# A minibinder against a phenylalanine-rich helix

A phenylalanine sits at the centre of this site, with two more nearby on the same helix and leucines and polar residues around them. The target is a BCE-2095-like N-terminal domain-containing protein from Opitutae.

Target sequence: MEIDAQDAFEIIFFENLLKKDSKNPETLELLGGLYSKYEMVNQALRIDRRLARISPQNPRVQYNLACTLCLLGRKREALESLRKAIELGYDDRNWLIQDSDLNSLKNHPEFQSLVEACGQSL

The binder has 64 residues and meets the site with two helices and their connecting loop.

Starting design: MKSYMELGEEHGLIIMKKIKDPSLAIKYYKRLVKMTKEAEAKGISKEEAVKLLDEIIEEYRKEN

Predicted complex (target, then binder):
Amino acid sequence: MEIDAQDAFEIIFFENLLKKDSKNPETLELLGGLYSKYEMVNQALRIDRRLARISPQNPRVQYNLACTLCLLGRKREALESLRKAIELGYDDRNWLIQDSDLNSLKNHPEFQSLVEACGQSL
Amino acid sequence: MKSYMELGEEHGLIIMKKIKDPSLAIKYYKRLVKMTKEAEAKGISKEEAVKLLDEIIEEYRKEN
Repeated sequence: MEIDAQDAFEIIFFENLLKKDSKNPETLELLGGLYSKYEMVNQALRIDRRLARISPQNPRVQYNLACTLCLLGRKREALESLRKAIELGYDDRNWLIQDSDLNSLKNHPEFQSLVEACGQSL
Repeated sequence: MKSYMELGEEHGLIIMKKIKDPSLAIKYYKRLVKMTKEAEAKGISKEEAVKLLDEIIEEYRKEN
């Protein structure tokens, strides 16, 4: 996938901001999104792990980490992060079912249990 | 000759070099991108777009 010129500039821009403050969550989120968009999965994993250390209670952070781990073939770790996301309140069951990043987990019994748990009260 | 996007990127470089706080740099960068897109969509001349982008940079200088 060719990198759009604007996105290429933004990658450099945000990488530079991380040199000044390696833990700024907004910078990490924006850069992680660009890495994911261009299938730079190893760079996305480094971002996602740092965000998970900084914001462990954020269900979106745990969900994104699960997706990246799944794309790398690290299925057990992906399922653990996905469980955390759901426990923290991730509730978009329809997206969970449709998200192609998670395709390799769809037949796993634990994934099916997590889909059933997603969006439950309490 | 320069596209609206290139004008926005030149001003983005100023933001990156001048603003040390990342959250503040992102705030002003997003304003530059929004202004660049609006200027292009409305057909504002590139000379006027540069003035509008310069005003965003100047606002940073006045407030910081």

All structures here are predictions, and every effect on binding is judged by scoring the modelled interface, with nothing measured. Each trial alters the incumbent, the best design so far, and is compared with it.

## The two helices and their loop

Problem 1. What happens when T36F puts an aromatic ring on the binder's second helix?

Solution. The variant is a far poorer predicted binder and is dropped. Binder T36 has no consistent contact with the target, yet with phenylalanine there the complex cannot be modelled reliably. The contacts do not explain this, though the ring may disturb the binder's own packing.

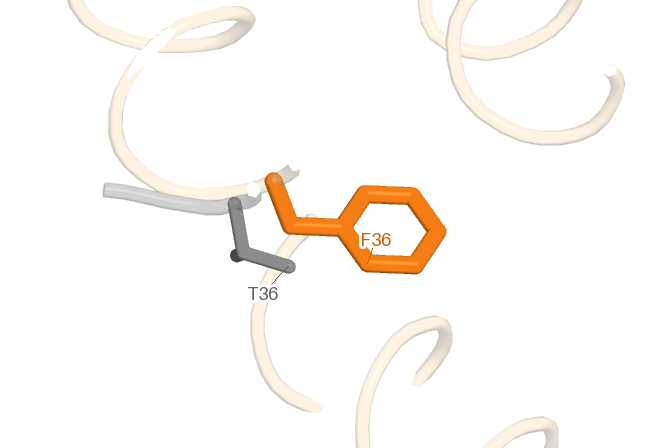
T36F, with no target residue near enough to draw; close-ups show the old side chain in gray, the new one in orange and target residues in blue. Each close-up shows one of several predicted models, with close polar atoms joined by dashes; the discussion ignores those that don't recur across predictions.

Problem 2. How does the binder fare with M16W on the first helix and A25F on the second?

Solution. It comes out far behind in the prediction. In the incumbent, M16 lies against target F13 and N16 and makes a backbone hydrogen bond to target K20, while binder A25 meets target L17. The variant has no dependable placement. Crowding is a plausible cause, but either ring could be responsible.

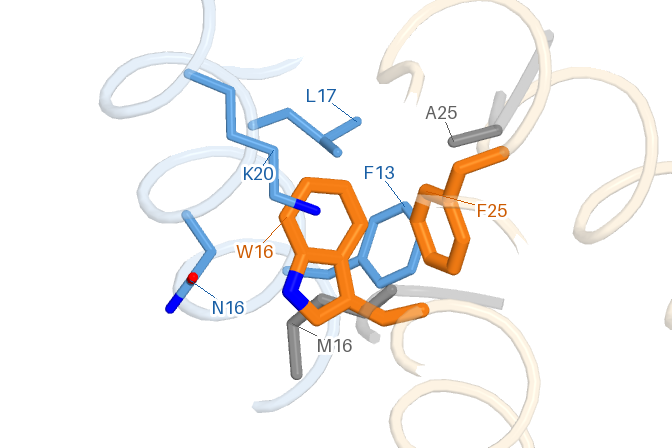
M16W and A25F, laid onto the earlier design's pose, with target F13, N16, L17 and K20.

Problem 3. What about M5Y on the first helix, together with I19D in the loop?

Solution. Predicted binding is about the same, so the incumbent stays. Binder M5 rests on target A5 and Q6, whereas tyrosine only grazes Q6. Binder I19 just reaches target K20, whereas aspartate settles against both L17 and K20. Binder P22 also loses target L17. These gains and losses may cancel, or each may matter little.

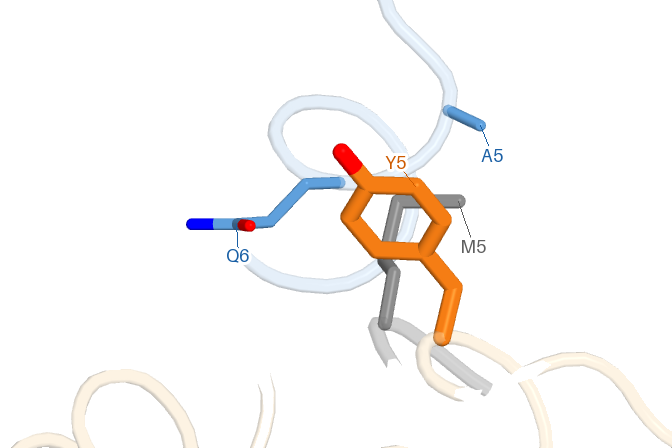
M5Y beside target A5 and Q6.

Problem 4. What does Y29N, on the second helix, do?

Solution. It is predicted to diminish binding sharply. Binder Y29 lies against target F9, E10 and F13 and hydrogen-bonds to E10; with asparagine, no convincing complex emerges. Asparagine can form hydrogen bonds too, so the reach and broad surface of the ring are probably what is missed.

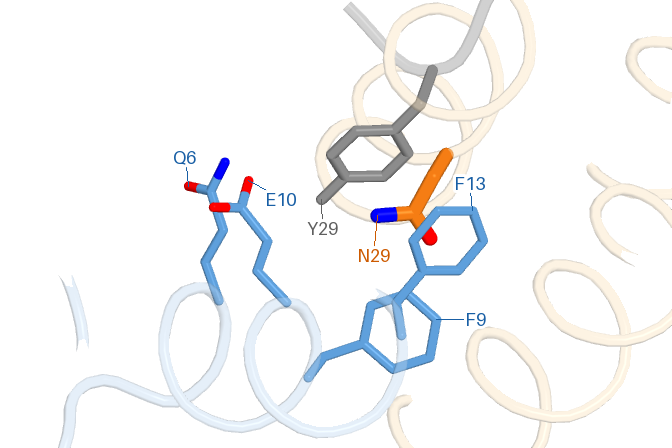
Y29N among target Q6, F9, E10 and F13.

## The flanks of the aromatic patch

Problem 5. Suppose E9Q on the first helix is paired with K30F on the second. What follows?

Solution. The pair is predicted to boost binding greatly, and both substitutions enter the incumbent. Binder Q9 keeps the glutamate's contact with target F9 and adds a hydrogen bond to Q6. Binder K30 forms a salt bridge with target E26, which F30 trades for packing against target F14 and L30. Elsewhere, binder I19 closes onto target L17 and K20. Binder M16 and S23 lose their hydrogen bonds to target K20 and N24, and binder P22 loses target L17.

Burying hydrophobic surface often repays more than an exposed salt bridge, which may apply here, although neither substitution can be credited alone.

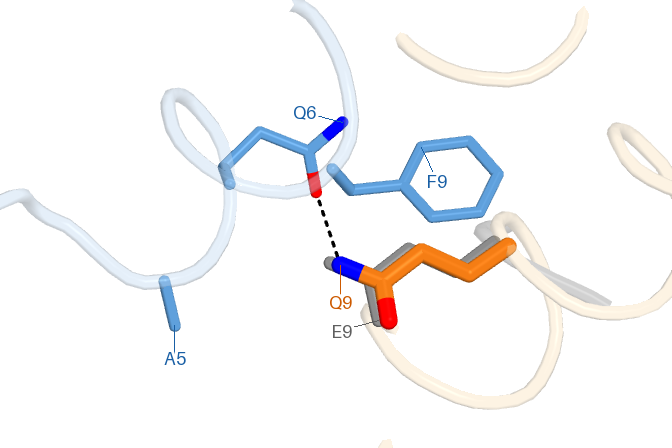
E9Q with target A5, Q6 and F9.

Problem 6. V33T swaps a methyl group for a hydroxyl on the second helix. Where does that leave the design?

Solution. It comes out about level in the prediction, and V33 stays. Valine and threonine are similar in shape and both merely brush target Q6, so the interface presumably sees little difference.

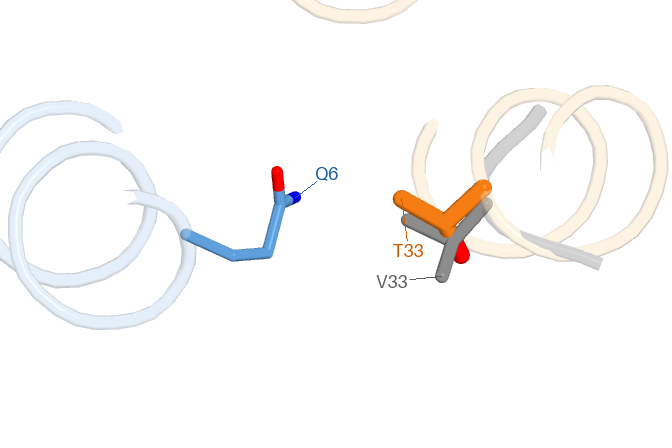
V33T near target Q6.

## The first helix and the loop

Problem 7. What comes of L13A on the first helix plus I19R in the loop?

Solution. The variant is far inferior by the score. In the incumbent, L13 covers target F9 and I19 lies on target L17 and K20, but the variant's position on the target is uncertain. Alanine may leave F9 uncovered, or arginine may be repelled by K20; this trial cannot separate the two.

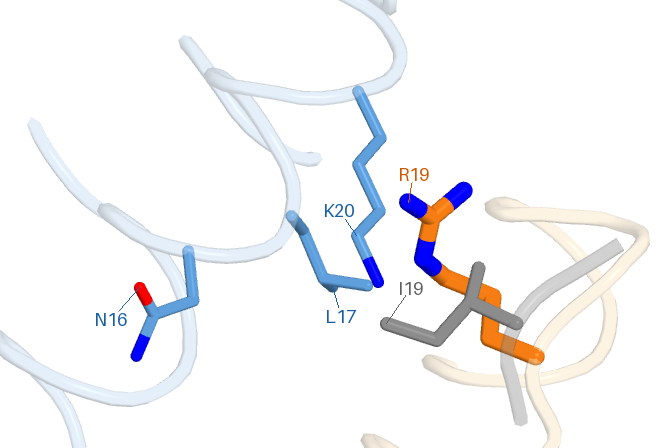
I19R with target N16, L17 and K20.

Problem 8. How do M5V and L13Y, both on the first helix, compare with the incumbent?

Solution. They make a much poorer predicted binder. Valine gives up the methionine's contacts with target A5 and Q6, and tyrosine only skims target F9, where leucine sits closely. Binder Q9 loses its hydrogen bond and I19 its packing, although M16 regains its backbone bond to target K20 and binder A25 meets target L17. The pattern suggests that the first helix sits less well.

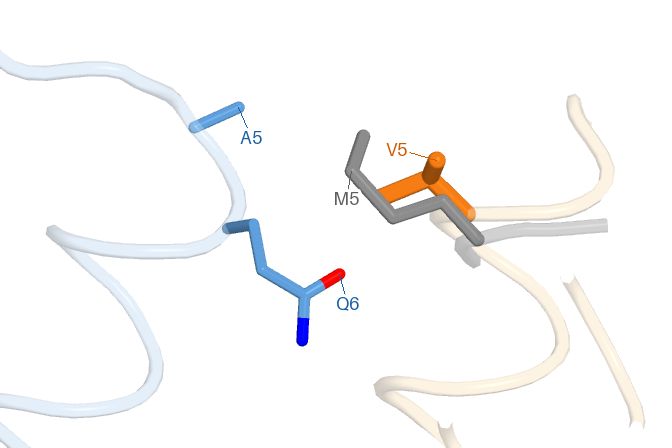
M5V beside target A5 and Q6.

Problem 9. What is the effect of the loop substitution I19Q alone?

Solution. It comes out ahead in the prediction and joins the incumbent. Glutamine keeps the isoleucine's contact with target L17 but not with K20, and binder A25 gains contact with L17. A polar tip may suit a partly exposed loop while the carbon stem still touches the leucine, though the contacts alone do not settle the reason.

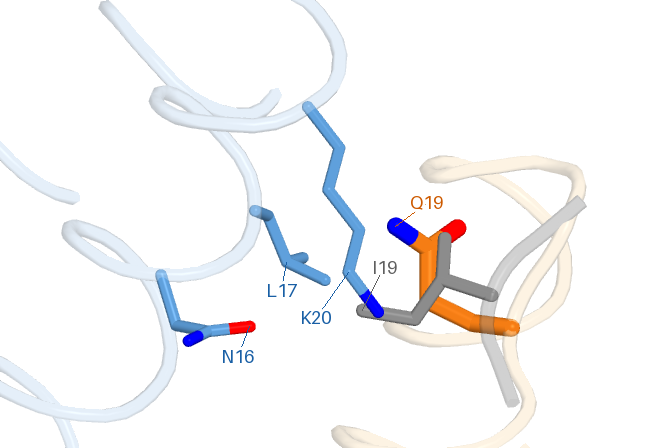
I19Q with target N16, L17 and K20.

## The hydrophobic centre and its rim

Problem 10. What happens with L13F on the first helix and I26L on the second?

Solution. Predicted binding is greatly diminished. Phenylalanine at binder position 13 scarcely meets target F9, the leucine's partner. Binder L26 keeps the isoleucine's contacts with target L17, E26, T27 and L30 and adds F14. Binder M16 gains target I12 and binder S23 bonds to target N24, while binder M5 loses target A5. Added contacts need not mean a better fit. Both aromatic replacements of L13 loosen its contact with F9, but neither is tested alone.

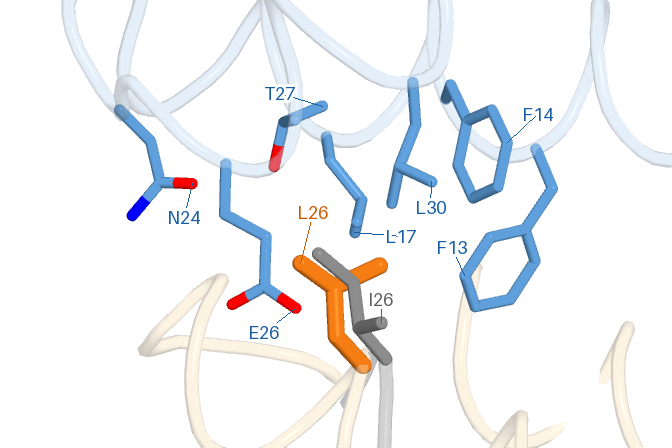
I26L amid target F13, F14, L17, N24, E26, T27 and L30.

Problem 11. And if G12Y on the first helix accompanies F30D on the second?

Solution. The design falls far behind in the prediction. Binder G12 lightly touches target F13, and binder F30 covers target F14 and L30; the variant cannot be placed with confidence. Aspartate would bring a charge to a hydrophobic patch near target E26, and tyrosine may need room that glycine does not.

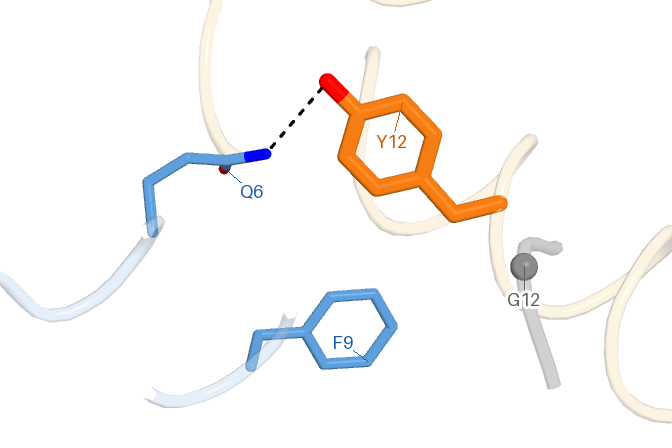
G12Y near target Q6 and F9.

Problem 12. Where do P22S and I26M, both on the second helix, rank?

Solution. The pair is far inferior by the score. Serine keeps the proline's contacts with target L17, D21 and N24 and adds a hydrogen bond to D21. Methionine keeps target E26, T27 and L30 but exchanges L17 for F14. Binder S23 gains a hydrogen bond to target N24, while the binder's own D21 comes close to target D21. That repulsion, the loss of proline's rigidity or the altered packing may outweigh the new bonds.

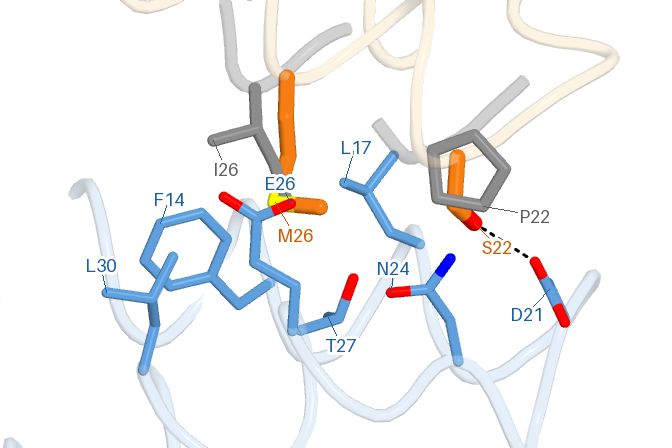
I26M and P22S with target F14, L17, D21, N24, E26, T27 and L30.

Problem 13. What results from K18E on the first helix and Y29H on the second?

Solution. This is a better predicted binder, and both substitutions are carried forward. Neither lysine nor glutamate at binder position 18 has a lasting target contact. Histidine keeps the tyrosine's packing against target F9, E10 and F13 and its hydrogen bond to E10, gives up a bond to Q6, and adds contact with F14. Binder M16 also reaches target I12.

Unlike asparagine, histidine preserves an aromatic ring, which probably suits this spot. A longer-range charge effect from K18E cannot be excluded.

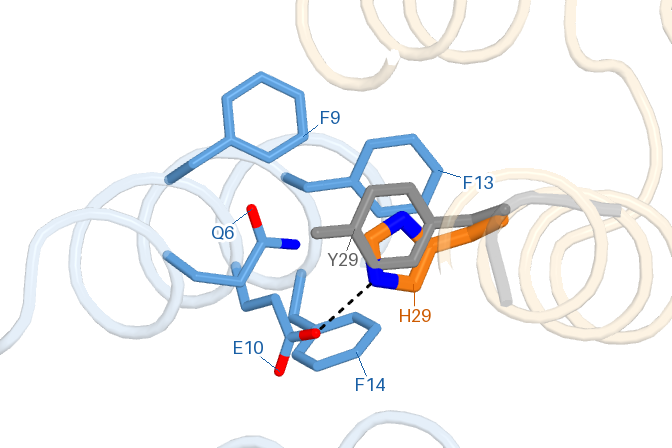
Y29H among target Q6, F9, E10, F13 and F14.

## Near the target's N terminus

Problem 14. What does Q9H do on the first helix?

Solution. It leaves predicted binding essentially unchanged, and Q9 stays. Like glutamine, histidine hydrogen-bonds to target Q6 and rests on F9, so it appears to do the same job. Its extra packing against Q6 brings no evident gain.

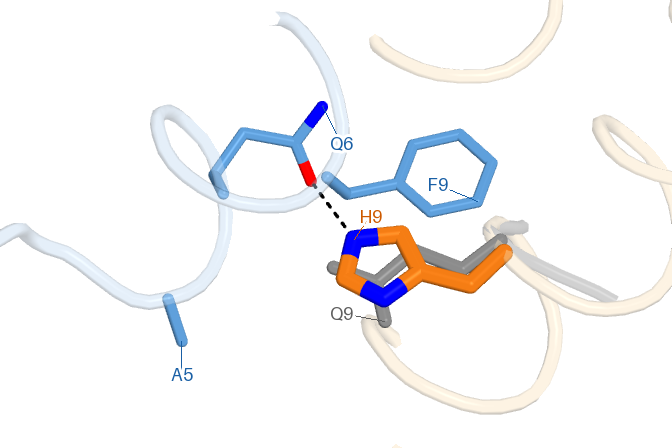
Q9H with target A5, Q6 and F9.

Problem 15. How does G12Y on the first helix fare alongside V33I on the second?

Solution. The variant is a far poorer predicted binder. Binder G12 grazes target F9 and F13, whereas tyrosine presses on Q6 and F9. Binder V33 brushes target Q6 and E10, whereas isoleucine sits against E10. Meanwhile binder M5 loses its packing and Q9 its hydrogen bond with target Q6, and binder M16 loses target I12. Tyrosine may be displacing its neighbours, a reading that fits both G12Y trials, though neither isolates it.

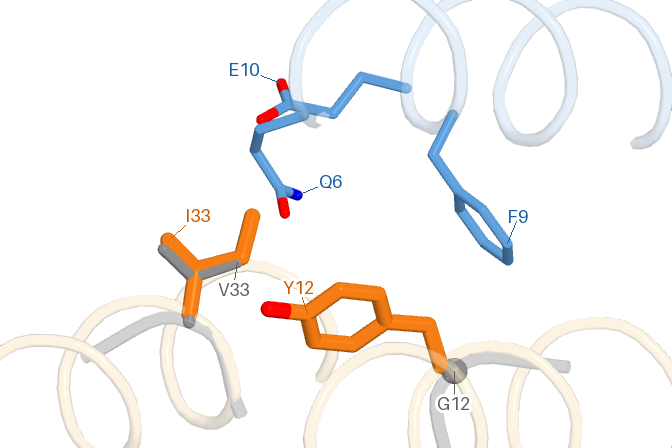
G12Y and V33I with target Q6, F9 and E10.

Problem 16. What happens when M5A shortens a side chain on the first helix?

Solution. The prediction is roughly a tie, and M5 stays. Methionine lies on target A5 and Q6, while alanine hardly reaches Q6, so that packing seems to contribute little. This also makes L13Y the likelier cause of the result in trial 8.

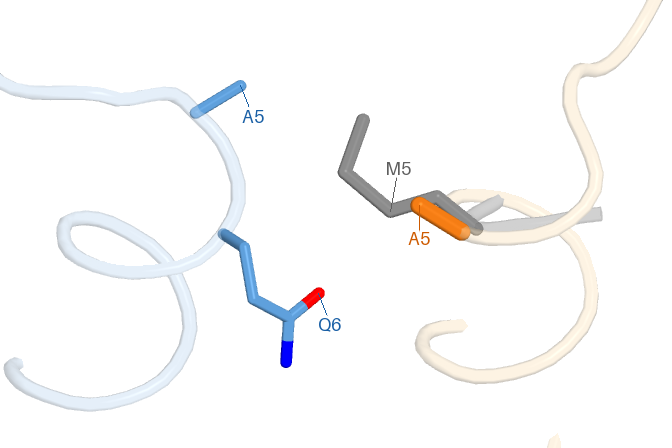
M5A beside target A5 and Q6.

## The whole interface

The best design overall is that of trial 13, carrying E9Q, K18E, I19Q, Y29H and K30F. It is a far better predicted binder than the start, and its interface is modelled with confidence.

Final design: MKSYMELGQEHGLIIMKEQKDPSLAIKYHFRLVKMTKEAEAKGISKEEAVKLLDEIIEEYRKEN

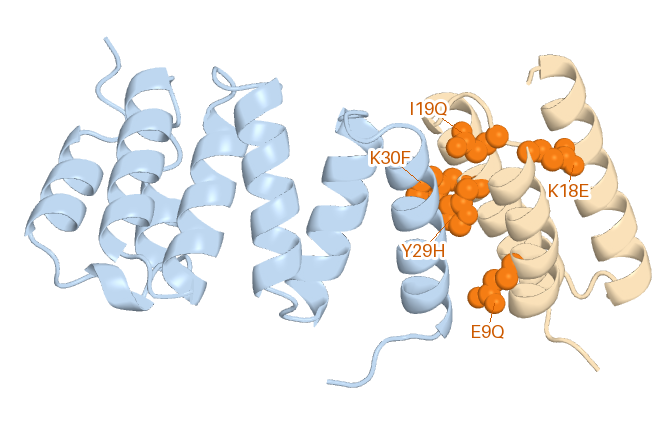
The final complex, with the target in pale blue, the binder in pale orange and side chains that differ from the start as orange spheres.

What does this target want? The predictions favor close coverage of its F9, F13 and F14. Binder L13, I15 and M16 supply nonpolar, nonaromatic side chains against F9 and F13. Binder position 29 suits a ring that can also hydrogen-bond to target E10, and position 30 appears to suit a hydrophobic ring over target F14 and L30. Binder P22, A25 and I26 extend the interface around target L17.

At the edges, the predictions favor polar side chains: glutamine or histidine at binder position 9 to bond with target Q6, and glutamine at position 19. Binder positions 5 and 33 tolerate some change.

They disfavor phenylalanine at binder position 36 and asparagine in place of the ring at 29. On the less certain evidence of paired substitutions, they also disfavor large rings at 12, 16 and 25, a charge at 30, arginine at 19, and replacing L13, P22 or I26.